Minibinder design against flagellar protein FliT from an unclassified Methylobacterium

Target sequence: MAGLAQLEEQAVERLTLRLVEDAYYDLAAVVQAAKPQAAAALLAVMEQRVTDVLTLLCRTRSEGERSEVIALAVGERIAEIMDQAHGRPSHVRAA

Starting binder: MSKKEKIASLENFEDDFNEIAKELAKIFQQLIEEIIDYFKNDEDFDEDDVDEFEDLLEKAEEKFLDKIDKDYEEEYEELKKEFFS

The predicted pose of the binder on its target:
């Protein structure tokens, strides 16, 4: 049965993911509108910064397996946002 | 679960998120600075375009900071409801 610590950690993780997703999408929209040809490079920089945040969160939390799951989910969500910002699906894997 | 444990868990949520919120705000500001620098170095962008772009990014930053507060309050109340219902 999930305890209070697990519920608290899930809430922090859920809130963080939602905020990161919204921030990424808002900035991507501004960049895409201003210079669509440059958007892919800037979104890659943004993805790196979000990955750095997730790495920090994994290090500062005691639930390593749960943090790893969240990091993968955020990475997949960012990839979806990058595809939407480019205006079409992409099957090219990011390095 | 005791009432004391529930209160301590809510305090942990507030502490954890305050630390994360500081990092999120810092990263968002860094992203904005990197985006501005990219456009300032773009040969196709002039000064007027950069100023307009900075205004749009500043509005996005204000929206993000406001959303941090709003979403925190919503999540805190949902956790409290879950813990004491």
């Amino acid at each position: 049965m999930a305890g209070l610590a697990q519920l608290e950690e899930q809430a922090v993780e859920r809130l963080t993911l939602r905020l990161v997703e919204d921030a990424y999408y808002d900035l991507a929209a501004v960049v895409q509108a201003a210079k669509p040809q440059a958007a892919a490079a800037l979104l890659a920089v943004m993805e790196q910064r979000v990955t750095d945040v997730l790495t920090l969160l994994c290090r500062t939390r005691s639930e390593g397996e749960r943090s790893e799951v969240i990091a993968l989910a955020v990475g997949e969500r960012i990839a979806e946002i990058m595809d939407q910002a480019h205006g079409r699906p992409s099957h090219v894997r990011a390095a | 679960m005791s009432k004391k444990e529930k209160i301590a868990s809510l305090e942990n949520f507030e502490d954890d998120f305050n630390e994360i919120a500081k990092e999120l705000a810092k990263i968002f500001q860094q992203l904005i600075e990197e985006i501005i620098d990219y456009f300032k170095n773009d040969e196709d962008f002039d000064e007027d375009d950069v100023d307009e772009f900075e205004d749009l990014l500043e509005k996005a930053e204000e929206k993000f900071l406001d959303k941090i507060d709003k979403d925190y309050e919503e999540e805190y109340e949902e956790l409290k409801k879950e813990f004491f219902s």

All structures and binding outcomes here were computed, and none was measured in an assay.

1. The first round made I27->L + D42->R in the binder. I27 had rested against target V53, and loop residue D42 had formed a salt bridge with target K35. Under these swaps the predicted interface became stronger, and the variant became the incumbent, the design to beat. Binder L27 kept V53, while R42 found no lasting partner. Leucine may have fitted the nonpolar surface better, but neither swap was tested alone.

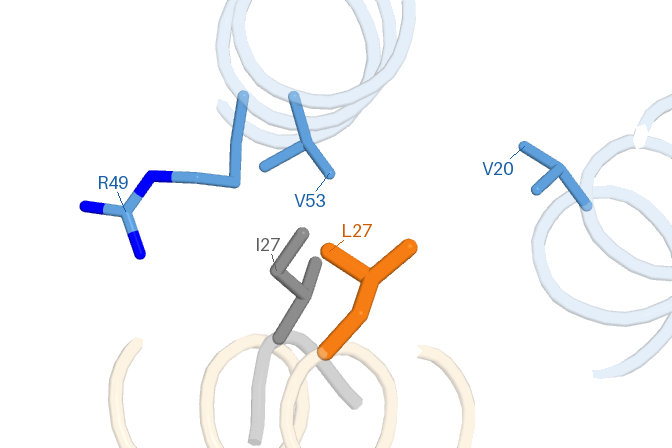
I27->L near target V20, R49 and V53, with the old side chain gray, the new one orange and target residues blue. These views use one predicted model apiece and draw its polar contacts as dashes; the text counts only contacts that most of the models share.

2. L79->I altered a second-helix leucine that lay against target L7 and A11. From what the model said, it likely diminished binding, and it was dropped. Isoleucine held A11 but lost L7, perhaps because branching close to the backbone changed its reach.

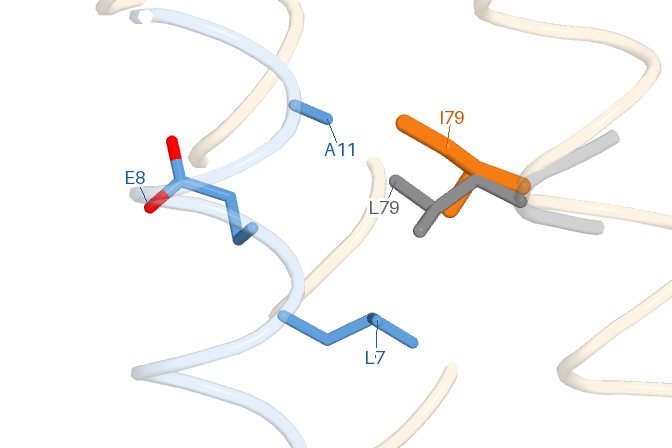
L79->I beside target L7, E8 and A11.

3. F53->D replaced a ring that covered target V30, V31, A34 and K35. Introducing it brought a large decline in predicted binding, so the incumbent stayed. The model could no longer place the binder reliably. A short, charged side chain was probably a poor cover for this mostly nonpolar patch.

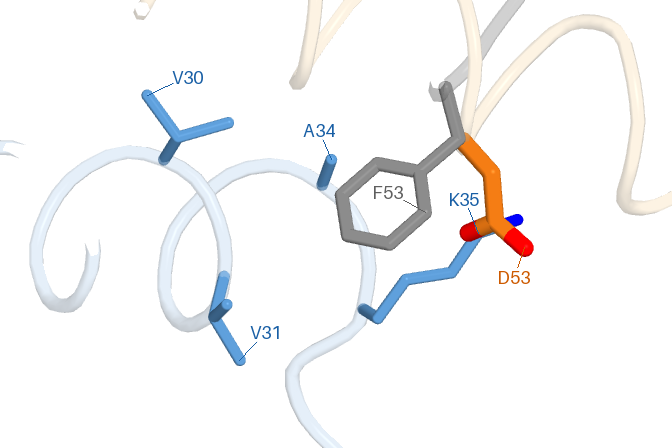
F53->D, laid onto the earlier design's pose, with target V30, V31, A34 and K35.

4. E34->D shortened an acid that formed a salt bridge with target R49. As a result, predicted affinity was gained, and the swap was carried forward. Aspartate kept the bridge and also touched target V45, while binder L27, Q30 and L31 picked up target V20, R49 and V50, respectively. The shorter acid may have let the first helix settle closer.

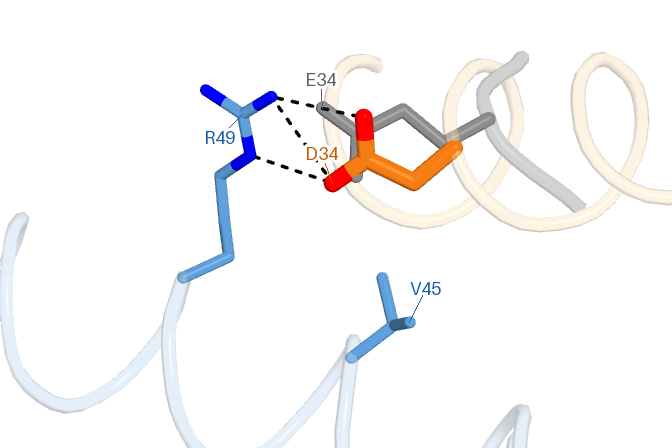
E34->D with target V45 and R49.

5. This round combined N12->E + D16->G + F64->L + F83->M. On the target, N12 had grazed E8, D16 had sat near E8 and paired with R61, F64 had covered L19 and A23, and F83 had covered L4 and L7. Predicted binding went down sharply, and the set was discarded. E12 put like charge beside E8, G16 gave up the salt bridge, L64 lost L19 and M83 lost L7. Any of these could have contributed.

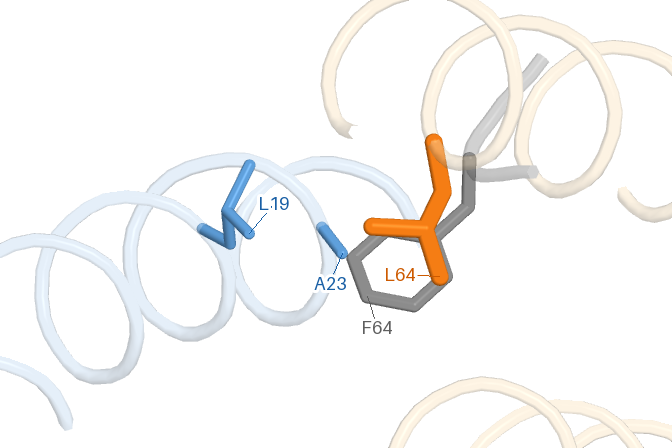
F64->L next to target L19 and A23.

6. Next came K6->Q + L24->F + L31->H + F53->M. K6 had only brushed target L4 and L24 had touched target L19. L31 had nestled among target L27, M46, R49 and V50, and F53 had covered the patch around target V31. Under these swaps the modelled interface became far weaker, and none was kept. No dependable binding arrangement emerged. Polar histidine in a greasy site was one plausible cause, but three interface hydrophobes had changed together.

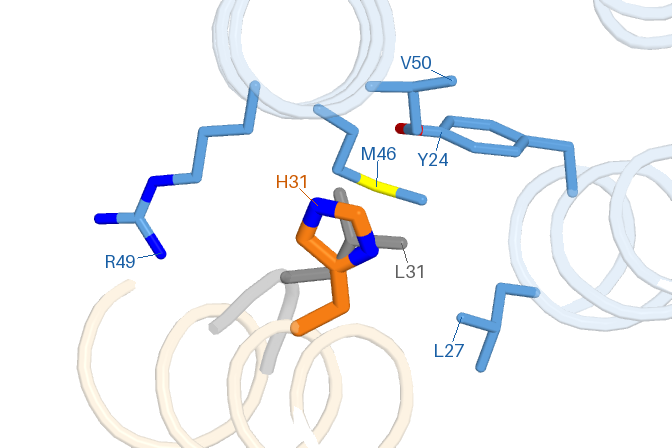
L31->H among target Y24, L27, M46, R49 and V50.

7. L24->K changed only the leucine lying against target L19. By the model's account it likely diminished binding greatly, and the incumbent stood. The binder's position became uncertain, suggesting that this nonpolar spot could not accommodate a charge.

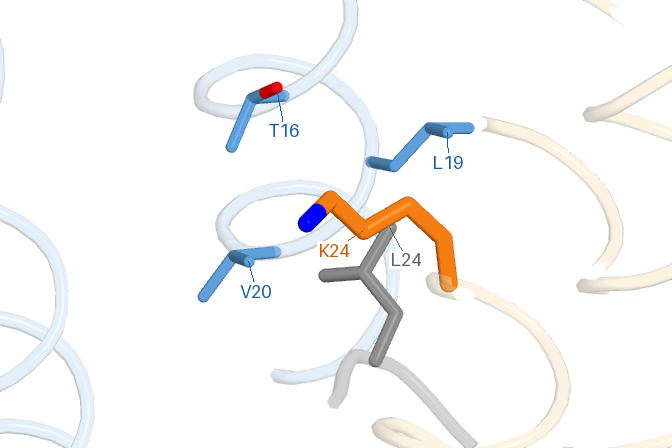
L24->K near target T16, L19 and V20.

8. L31->M revisited the leucine that met target L27, M46, R49 and V50. Introducing it gave no real shift in predicted binding, so leucine stayed. Methionine traded target V50 for A23 and kept the rest. A flexible, nonpolar chain of similar size apparently served about as well.

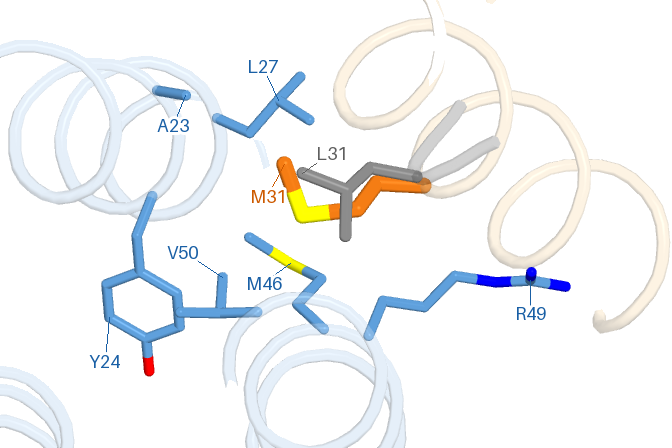
L31->M with target A23, Y24, L27, M46, R49 and V50.

9. F53->I exchanged the ring over target V30, V31, A34 and K35 for an aliphatic side chain. Predicted affinity was lost as a result, and the swap was set aside. Isoleucine only skimmed V30 and A34. The setback was smaller than with aspartate, which suggested that nonpolar character helped but the ring's breadth mattered too.

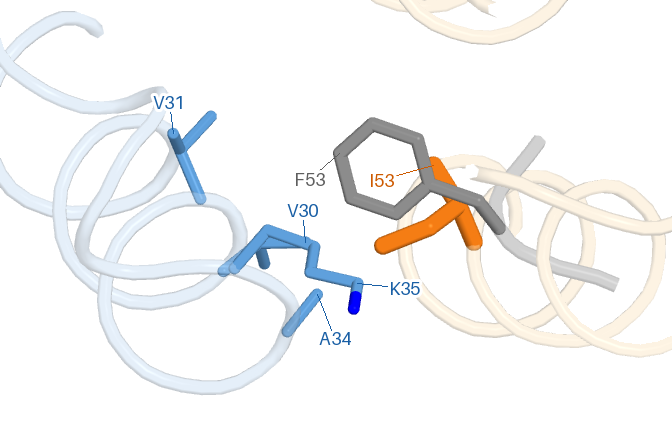
F53->I facing target V30, V31, A34 and K35.

10. L27->E + F83->V changed a leucine touching target V20, R49, V50 and V53, and a ring touching target L4 and L7. With both made, computed binding went down steeply, and the incumbent held. E27 formed a salt bridge with R49 but lost V20 and V50, while V83 lost L7. The new charge pair probably could not repay the lost nonpolar contact, though each swap's share was unknown.

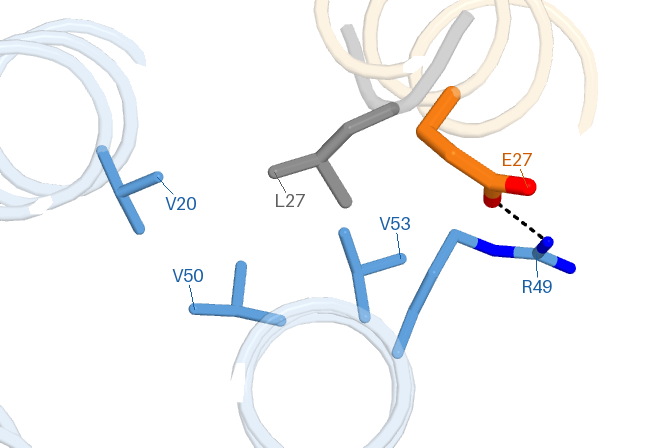
L27->E beside target V20, R49, V50 and V53.

11. In F53->A + E75->M, the ring had covered the patch around target V31, and the acid had touched target A11 and L15 while pairing with R14. Under this pair the predicted interface became much weaker, and both were dropped. A53 made no stable contact. M75 lay against all of the acid's partners but could form no salt bridge. Losing the ring fitted rounds 3 and 9, although the missing charge may also have cost something.

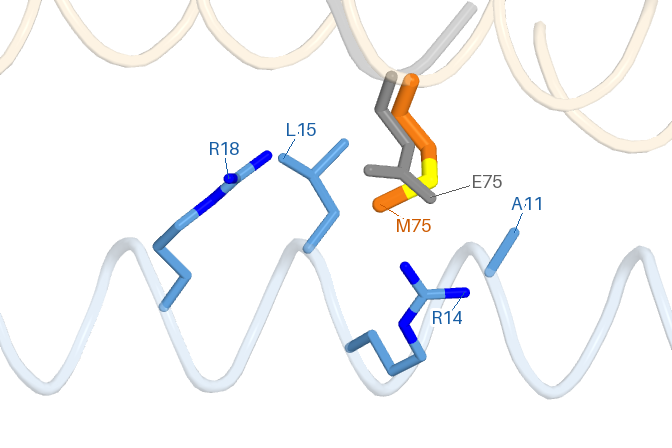
E75->M with target A11, R14, L15 and R18.

12. This round made M1->P + S9->T + D16->H + F45->Y. M1 had touched target L4, and S9 had grazed target L4 and E8. D16 had paired with target R61 while close to the like-charged E8, and F45 had no consistent partner. The model indicated that the set likely enhanced binding, and it became the incumbent. H16 hydrogen-bonded to both E8 and R61 and touched target V12. T9 sat more firmly on L4 and E8, P1 kept L4, and Y45 still made no steady contact. Relief of acid-to-acid repulsion was a plausible reason, but no swap was isolated.

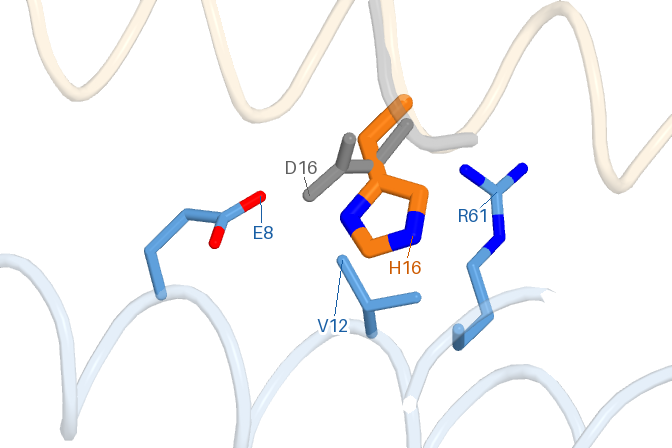
D16->H with target E8, V12 and R61.

13. K6->V + L27->F + Y72->L + L79->N followed. On the target, K6 had touched L4, Y72 had touched L15, and L79 had met L7 and A11, while binder L27 had spanned V20, R49, V50 and V53. Introducing the set brought a decline in predicted binding, and it was not kept. F27 added target A23 and L72 held L15, but V6 lost L4 and N79 only brushed its partners. Weaker contact at position 79 echoed round 2, without establishing the cause.

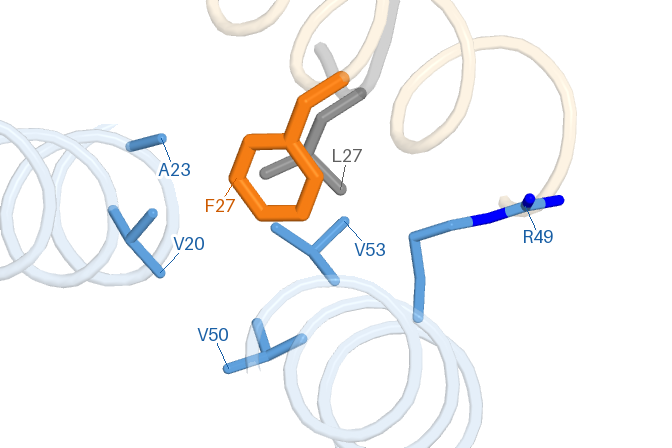
L27->F near target V20, A23, R49, V50 and V53.

14. L31->F put a ring where leucine had met target L27, M46, R49 and V50. As a result, predicted affinity was lost, and leucine remained. Phenylalanine missed V50, but so had the tolerated methionine, so that alone did not explain the drop. The rigid ring may have been too bulky, and binder I20 also lost target R61.

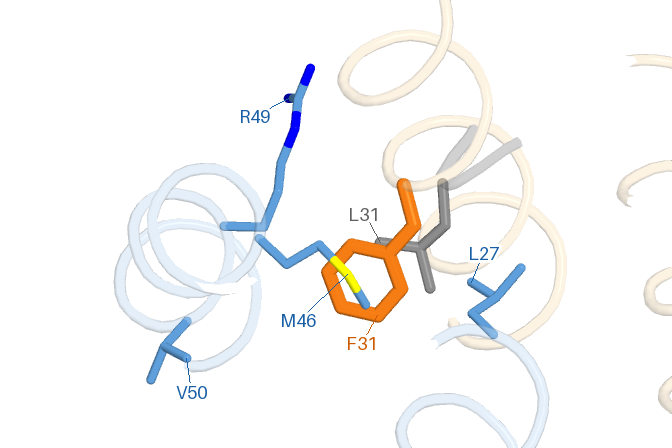
L31->F among target L27, M46, R49 and V50.

15. This round combined F28->D + F39->W + K67->I + Y72->I. On the target, F28 had covered A23 and L27, F39 had met K35, A38 and L42, K67 had touched L19 and paired with D22 and D26, and Y72 had touched L15. Modelled binding went down sharply, leaving the incumbent in place. The complex could not be modelled with confidence. An acid on a nonpolar surface and the removal of lysine's charge were both plausible causes.

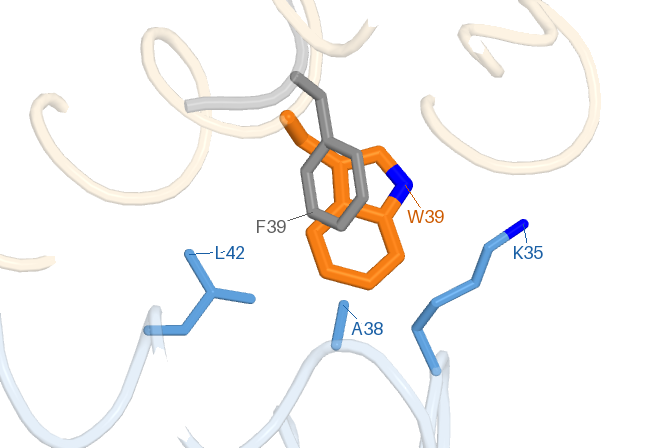
F39->W beside target K35, A38 and L42.

16. D34->K reversed the charge of the residue that touched target V45 and paired with R49. Under this swap the predicted interface became weaker, and it was dropped. Lysine kept V45 but lost the salt bridge, probably making a less favorable neighbor for arginine than either acid.

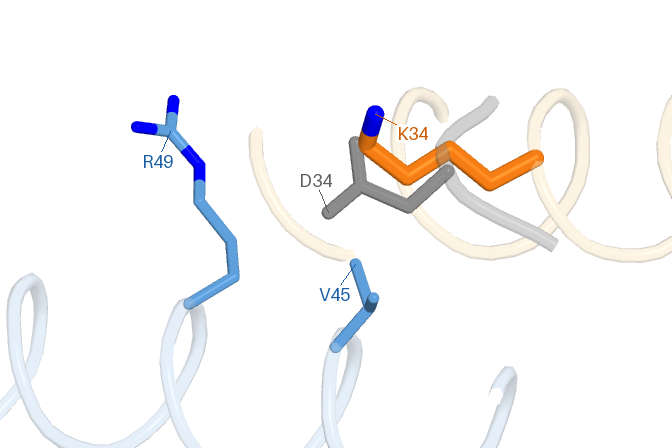
D34->K with target V45 and R49.

The best design came from round 12 and carried M1->P + S9->T + D16->H + I27->L + E34->D + D42->R + F45->Y. It was predicted to bind far better than the start, with a confidently modelled interface.

Final binder: PSKKEKIATLENFEDHFNEIAKELAKLFQQLIEDIIDYFKNREDYDEDDVDEFEDLLEKAEEKFLDKIDKDYEEEYEELKKEFFS

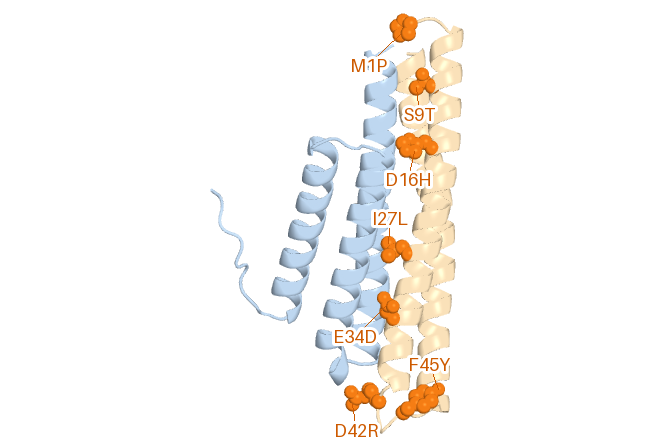
The final complex, with the target pale blue, the binder pale orange and side chains that differ from the start as orange spheres.

The predictions favored a nonpolar core contributed by two binder helices. Single swaps supported a broad ring at binder position 53 over target V31 and A34, leucine at 24 against target L19, leucine or methionine at 31 near target M46, and leucine at 79 reaching target L7. Leucine at 27 and phenylalanines at 28, 39, 64 and 83 also lined the interface, but were changed only in combinations.

Around that core, the predictions favored an acid at binder position 34 for target R49, with aspartate ahead of glutamate. Histidine at 16, linking target E8 and R61, belonged to a favored set. Binder K67, D71 and E75 kept salt bridges to target D22 and D26, R18, and R14, respectively. The changes to avoid were a charge at binder position 24 or 53, a smaller side chain at 53, phenylalanine at 31, isoleucine at 79 and a positive charge at 34.